# Reading a nanobody interface, one mutant at a time

The target is a plasmid stabilization system protein from Gammaproteobacteria, or possibly one domain of it. The site spans its N-terminal segment and neighboring helices, mixing hydrophobic and charged side chains.

Target sequence: MRFEYSFAFRDQLHDRFYYLARHIGQIATQELLDSFIAGFEGRVNGHPESTPLCIEAADLGFTTYHDYVDPKLQLRAIYRFSESEGIVYPLLFLSTKQSIRQALIQYCLRQ

Starting nanobody sequence: EVQLVESGGGVVQPGGSLRLSCVASRITSRIGSMAWYRQTPGNQRDWLATITIGGANSYADSVKGRFTVSRDNAKNTVYLQMNSLRPEDTALYYCRDQLLDYWGQGTLVTVSS

All structures and binding effects here are predicted from modelled interfaces, not measured. Numbering is sequential along each chain, without an antibody scheme. Mutations always belong to the nanobody, and each mutant is compared with the running best.

## Mutant 1

Is the p.Ser29Gly, p.Ser58Lys, p.Leu99Asn mutant predicted to bind worse than the starting design? Yes, far worse, and the model cannot place it reliably.

In the starting design, CDR1 Ser29 rests against target Gln30, and CDR2 Ser58 hydrogen-bonds to the target's Met1 backbone. CDR3 Leu99 lies against target Tyr5, Phe9 and Leu13, a hydrophobic patch that polar asparagine probably suits poorly.

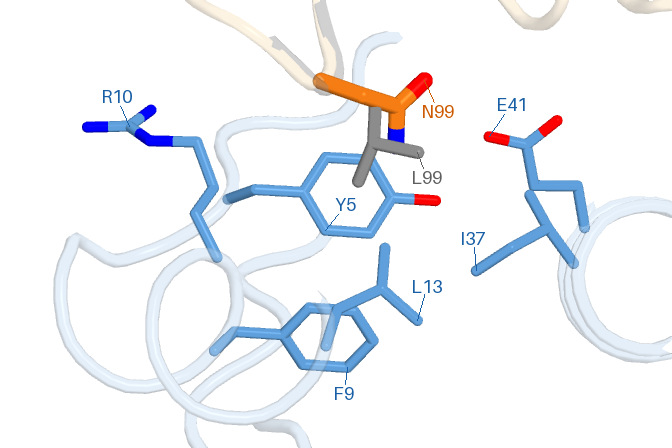
p.Leu99Asn, overlaid on the earlier pose near target Tyr5, Phe9 and Leu13, with the old side chain gray, the new one orange and target residues blue. The close-ups each come from a single predicted structure, whose polar contacts are dashed; a bond that most other predictions lack is treated as absent in the text.

## Mutant 2

Would you call p.Ile53Ala, p.Ser58Ala, p.Leu99Gly and p.Asp101Ser together a gain or a loss? Seemingly a large loss in predicted binding, with no dependable pose.

Each mutation trims a contacting side chain. Besides Ser58 and Leu99, these are CDR2 Ile53, which covers target Ile37 and Ala38, and CDR3 Asp101, which forms a salt bridge with target Arg10. Lost hydrophobic surface and lost charge could both contribute.

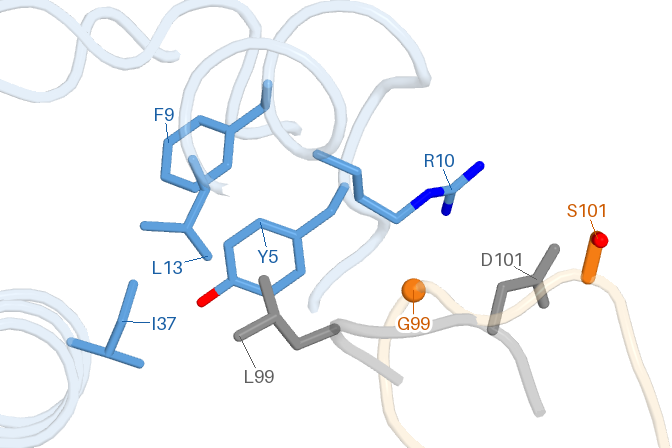
p.Leu99Gly and p.Asp101Ser, overlaid on the earlier pose near target Tyr5, Arg10 and Leu13.

## Mutant 3

True or false: p.Thr52Asn, p.Ala56Gly and p.Gln98Thr boost predicted affinity? True, and this mutant becomes the running best.

CDR2 Thr52 lies against target Glu41. Asparagine keeps that contact, meets target Phe3 and hydrogen-bonds to the Met1 backbone, perhaps thanks to its longer reach. The nanobody's Ser58 loses its bond to that backbone, while its Gly54 backbone gains one to target Glu41. Positions 56 (CDR2) and 98 (CDR3) only graze the target, before and after.

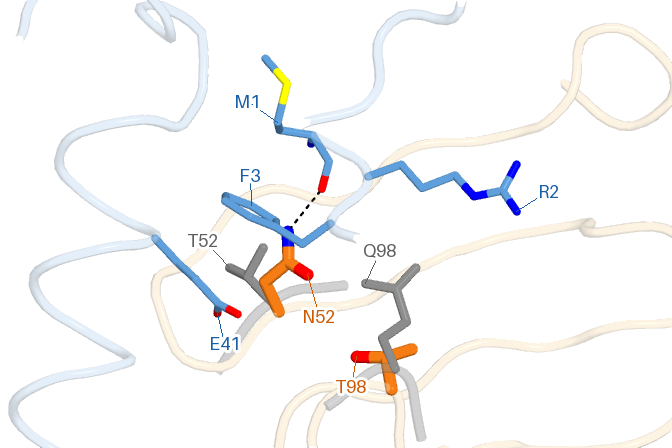
p.Gln98Thr and p.Thr52Asn with target Met1, Phe3 and Glu41.

## Mutant 4

Do p.Asn52Gly, p.Gly54Ser, p.Gly55Asn and p.Asn57Arg push predicted affinity up or down? Sharply down, with no trustworthy placement.

All lie in CDR2. Glycine removes the Asn52 side chain that reaches target Met1 and Phe3. Gly54 bonds to target Glu41, while Gly55 and Asn57 only skim the surface. Replacing the glycines may restrict the turn this loop needs.

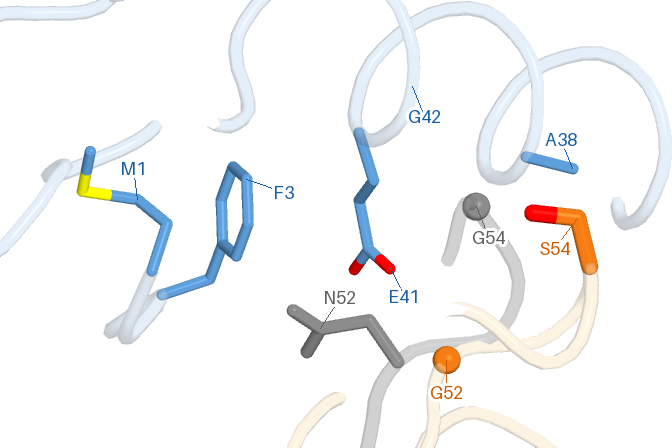
p.Asn52Gly and p.Gly54Ser with target Met1, Phe3 and Glu41.

## Mutant 5

Is the p.Ile53Pro, p.Gly55Asp, p.Gly56Leu, p.Leu99Phe mutant expected to bind worse than the running best? Yes, much worse, and its pose is uncertain.

CDR2 Ile53 contacts target Ala38 and bonds through its backbone to Glu41; proline has no backbone NH to donate. The glycines near target Asn45 gain bulk. Phenylalanine keeps position 99 hydrophobic but may not fit among target Tyr5, Phe9, Leu13 and Ile37.

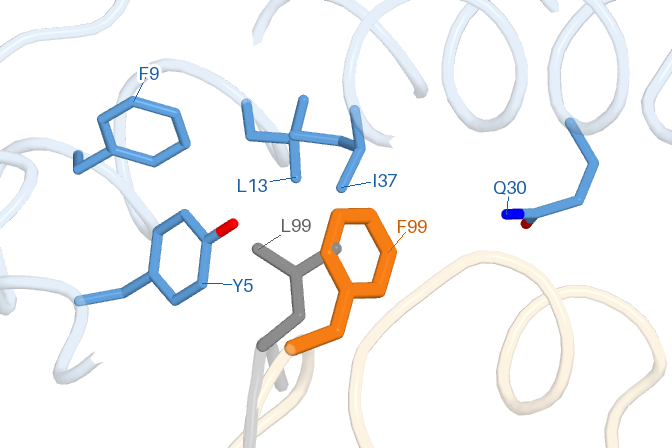
p.Leu99Phe, overlaid on the earlier pose near target Tyr5, Phe9, Leu13 and Ile37.

## Mutant 6

Are p.Ile27Phe and p.Leu100Glu a gain or a loss, in your view? Seemingly a heavy loss in modelled binding.

CDR1 position 27, previously without a stable contact, gains a backbone hydrogen bond to target Gln30. CDR3 position 100 goes from brushing target Arg10 to touching and hydrogen-bonding with His14. The nanobody's Ser58 slips off target Met1, but these contacts do not explain so large a drop.

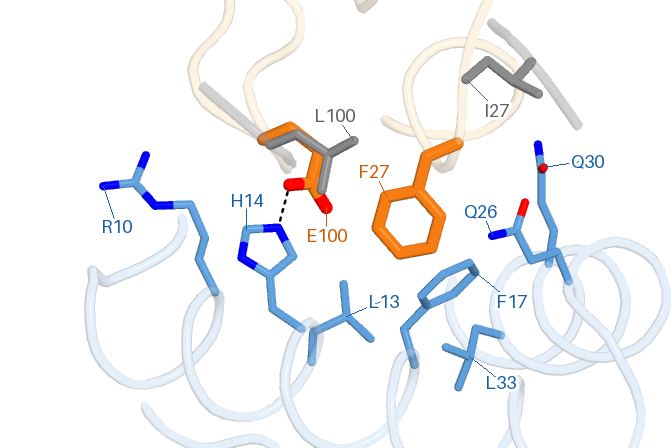
p.Leu100Glu and p.Ile27Phe with target Arg10, His14 and Gln30.

## Mutant 7

True or false: p.Gly55Asp, p.Thr98Ser and p.Leu100Gln raise predicted affinity? False; it falls steeply, and no reliable pose emerges.

The original residues make only faint contacts: Gly55 with target Asn45, Thr98 with Phe3, Tyr5 and Arg10, and Leu100 with Arg10. That leaves the result unexplained, although aspartate near target Glu41 could be repelled or could strain CDR2.

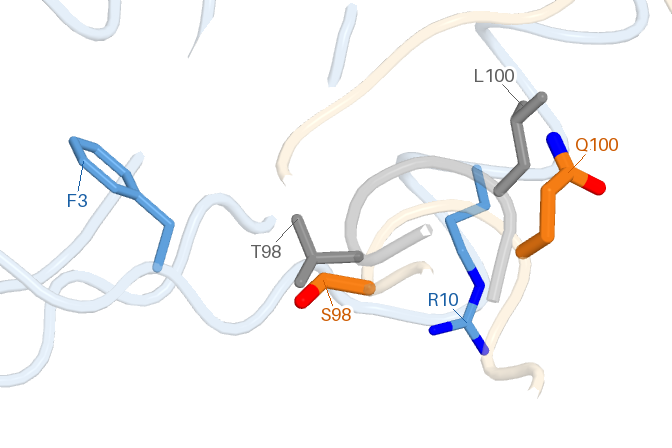
p.Thr98Ser and p.Leu100Gln with target Phe3 and Arg10.

## Mutant 8

Which way do p.Arg26Val, p.Ile27Thr, p.Thr28Ile and p.Asn52Trp move predicted affinity? Far down, leaving the binding mode unresolved.

The CDR1 residues have little contact to lose, with only Thr28 grazing target Gln26. Position 52 is the likelier cause, since a bulky indole may not fit where asparagine sits among target Met1, Phe3 and Glu41.

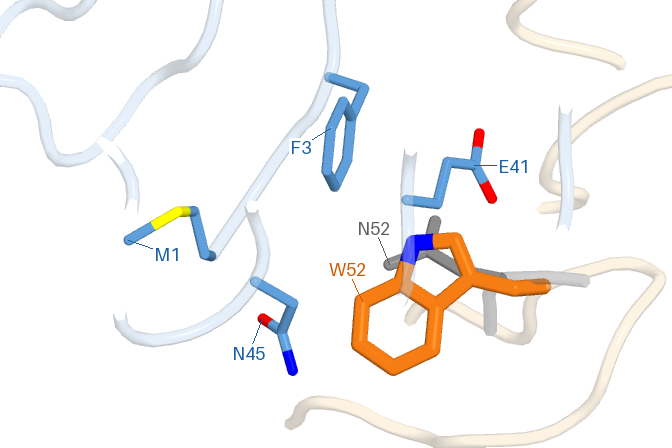
p.Asn52Trp with target Met1, Phe3, Glu41 and Asn45.

## Mutant 9

Is the p.Thr28Tyr, p.Ser33Lys, p.Asn52His, p.Leu100Pro mutant predicted to be the weaker binder? Yes, by a wide margin, and it has no settled pose.

CDR1 Ser33 hydrogen-bonds to target Glu41; lysine offers a complementary charge but may be too long. Histidine may miss the bond Asn52 makes to target Met1. At the interface's edge, tyrosine adds bulk near target Gln26 and proline constrains CDR3.

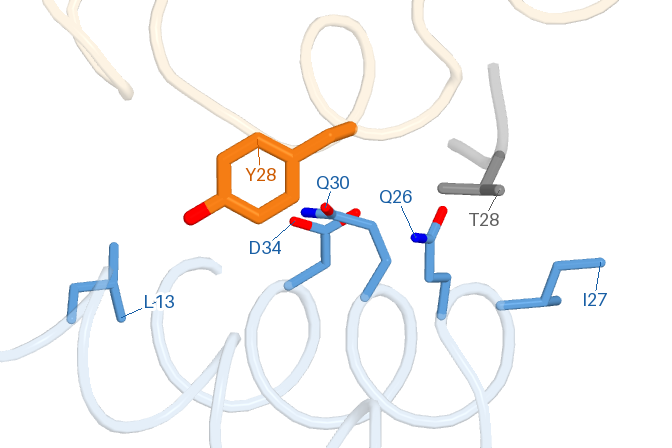
p.Thr28Tyr, overlaid on the earlier pose near target Gln26, Ile27 and Gln30.

## Mutant 10

Would you judge p.Arg30Lys, p.Ser58Asp, p.Leu100Trp and p.Tyr102Ile a gain or a loss? Seemingly a gain in predicted binding, and the new running best.

Where Leu100 only brushes target Arg10, tryptophan lies against Leu13 and His14. Its broad ring plausibly buries more of this helix, though its share of the gain is not isolated. CDR1 position 30 shifts a faint contact from target Glu31 to Asp34, position 58 stays against target Met1, and CDR3 position 102 remains uninvolved.

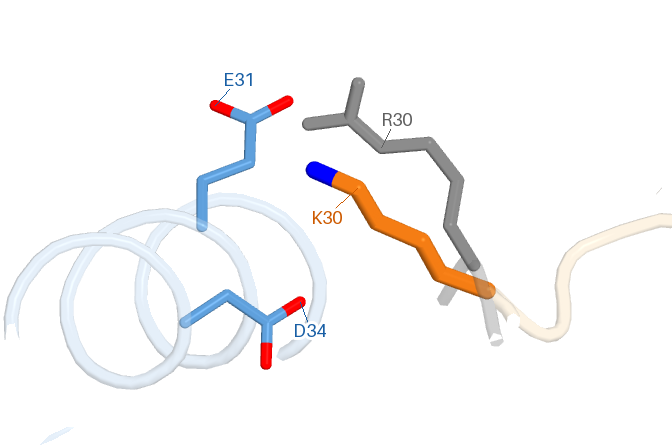
p.Arg30Lys with target Glu31 and Asp34.

## Mutant 11

True or false: p.Gly55His and p.Trp100Leu improve predicted affinity? False; it drops a long way.

Where Gly55 only skims target Asn45, histidine meets Phe3 and hydrogen-bonds to Glu41 and Asn45. However, nanobody Asn52 loses target Met1 and Phe3, and framework Tyr37 loses its bond to target Glu4. Leucine at 100 also gives up target Leu13 and His14. The new contacts apparently cannot repay these losses.

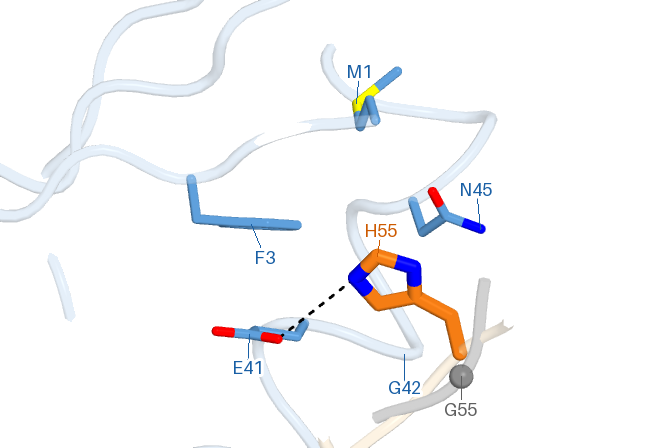
p.Gly55His with target Phe3, Glu41 and Asn45.

## Mutant 12

Do p.Gly55Arg, p.Gly56Leu, p.Arg96Lys and p.Leu99Ile send expected affinity up or down? Steeply down, with no credible pose.

The CDR2 glycines near target Asn45 again gain bulk. CDR3 Arg96 forms a salt bridge with target Glu4, despite the like charge of Arg10 nearby; lysine keeps the charge but changes the geometry. Isoleucine branches closer to the backbone than Leu99 and may fit the target's hydrophobic patch less well.

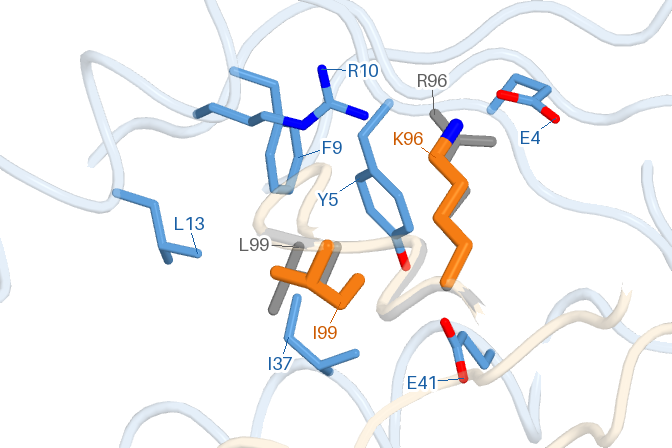
p.Leu99Ile and p.Arg96Lys, overlaid on the earlier pose near target Glu4, Tyr5, Arg10 and Leu13.

## Mutant 13

Is the p.Ser33Gly, p.Thr98Tyr mutant predicted to bind worse than the running best? No, it is better, and it takes over.

Tyr98 keeps threonine's backbone bond to target Arg10, settles against Phe3, Tyr5 and Glu41, and hydrogen-bonds to Glu41. A ring tipped with a hydroxyl suits this aromatic and acidic surface, and Gly33 may make room for it. Nanobody positions 33, 53 and 54 lose their bonds to target Glu41, and Leu99 loses target Phe9.

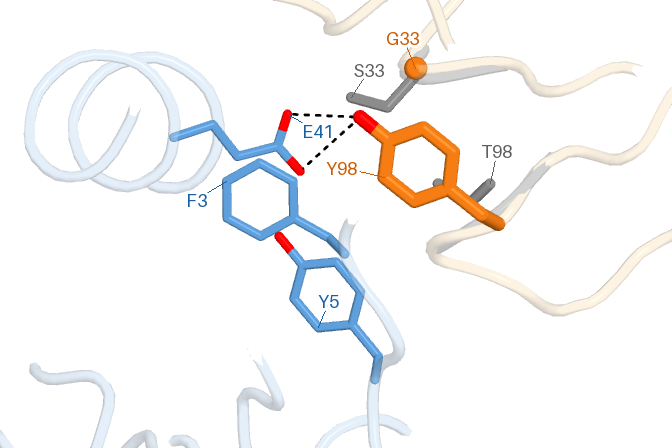
p.Thr98Tyr and p.Ser33Gly with target Phe3, Tyr5 and Glu41.

## Mutant 14

Do p.Ile27Ser, p.Asp58Glu, p.Tyr98Trp and p.Asp101Asn amount to a gain or a loss? Seemingly a severe loss in computed binding, with placement in doubt.

Tryptophan lacks the hydroxyl Tyr98 offers target Glu41, and neutral Asn101 cannot form a salt bridge with target Arg10. Either could matter. The other mutations shrink a peripheral CDR1 residue and lengthen the side chain beside target Met1.

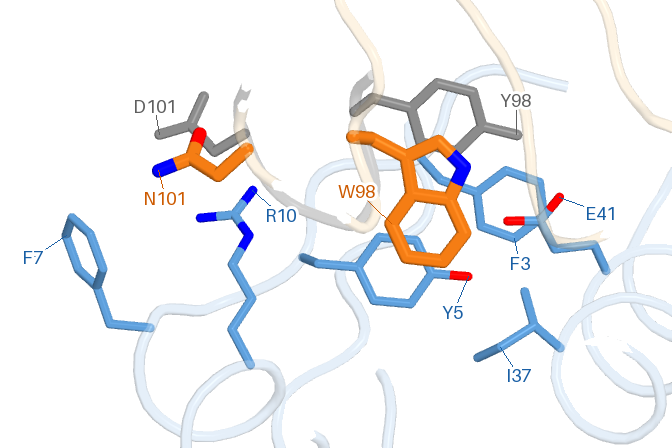
p.Tyr98Trp and p.Asp101Asn, overlaid on the earlier pose near target Phe3, Tyr5, Arg10 and Glu41.

## Mutant 15

True or false: p.Arg26Gly, p.Asp58Glu and p.Tyr98Val strengthen predicted binding? False; it weakens.

CDR1 Arg26, which now forms a salt bridge with target Asp34, loses it as glycine. Glu58 only grazes target Met1 and Arg2. The smaller Val98 keeps target Tyr5 and the Arg10 bond but loses Phe3 and Glu41. Backbone bonds from nanobody Ile53 and Gly54 to target Glu41 return, apparently without compensating.

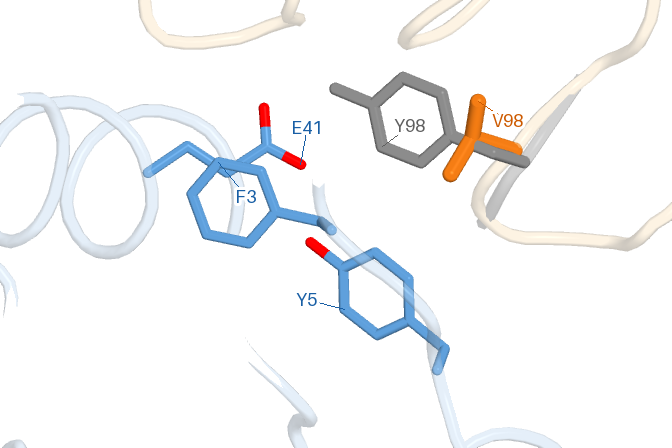
p.Tyr98Val with target Phe3, Tyr5 and Glu41.

## Mutant 16

Do p.Thr50Asn, p.Ile53Val and p.Gly56Asp, all in CDR2, push predicted affinity up or down? Down.

Position 50 turns faint contacts into a hydrogen bond to the target's Met1 backbone and closer contact with Arg2. Position 56 stays peripheral. The shorter Val53 keeps target Ala38 but loses Asp34 and Ile37, which may outweigh the new bond.

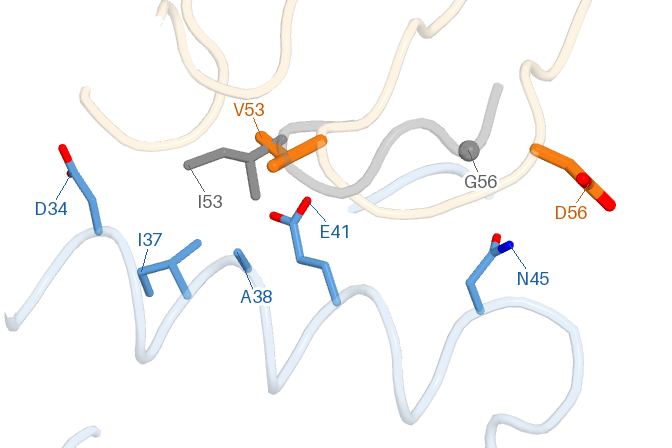
p.Ile53Val and p.Gly56Asp with target Asp34, Ile37, Ala38 and Asn45.

## The overall best design

Mutant 13 is the overall best, with a confidently modelled interface and far better predicted binding than the start. It carries p.Arg30Lys, p.Ser33Gly, p.Thr52Asn, p.Ala56Gly, p.Ser58Asp, p.Gln98Tyr, p.Leu100Trp and p.Tyr102Ile.

Final sequence: EVQLVESGGGVVQPGGSLRLSCVASRITSKIGGMAWYRQTPGNQRDWLATINIGGGNDYADSVKGRFTVSRDNAKNTVYLQMNSLRPEDTALYYCRDYLWDIWGQGTLVTVSS

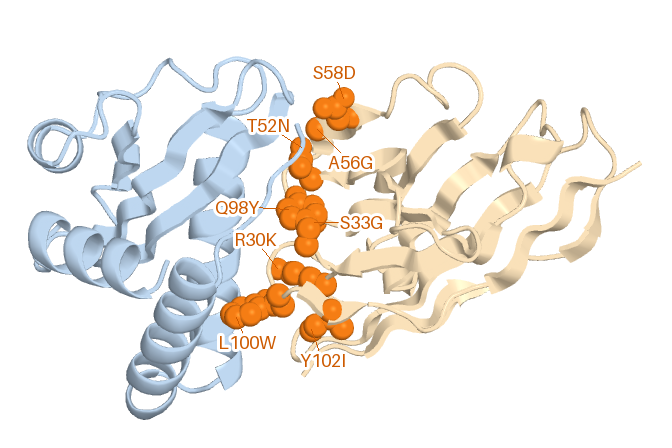
The final complex, with the target pale blue, the nanobody pale orange and side chains that differ from the start as orange spheres.

## What this target wants

Because mutations come in groups, individual preferences are inferences. The predictions favor a hydrophobic CDR3 center: Tyr98 against target Phe3, Tyr5 and Glu41, Leu99 against Tyr5, Leu13 and Ile37, and Trp100 against Leu13 and His14. Charges flank it, with nanobody Arg96 paired to target Glu4 and Asp101 to target Arg10.

In CDR2, they favor a compact amide at 52 for the target's Met1 backbone, isoleucine at 53 for target Ile37 and Ala38, and glycines at 54 to 56. Around the edge, nanobody Arg26 pairs with target Asp34, while Thr28, Trp47 and Asp58 meet target Gln30, Arg2 and Met1, respectively.

The predictions argue against replacing Leu99 or Gly55, putting a ring at 52, shortening Ile53, neutralizing Asp101, or adding hydrogen bonds at the expense of established contacts.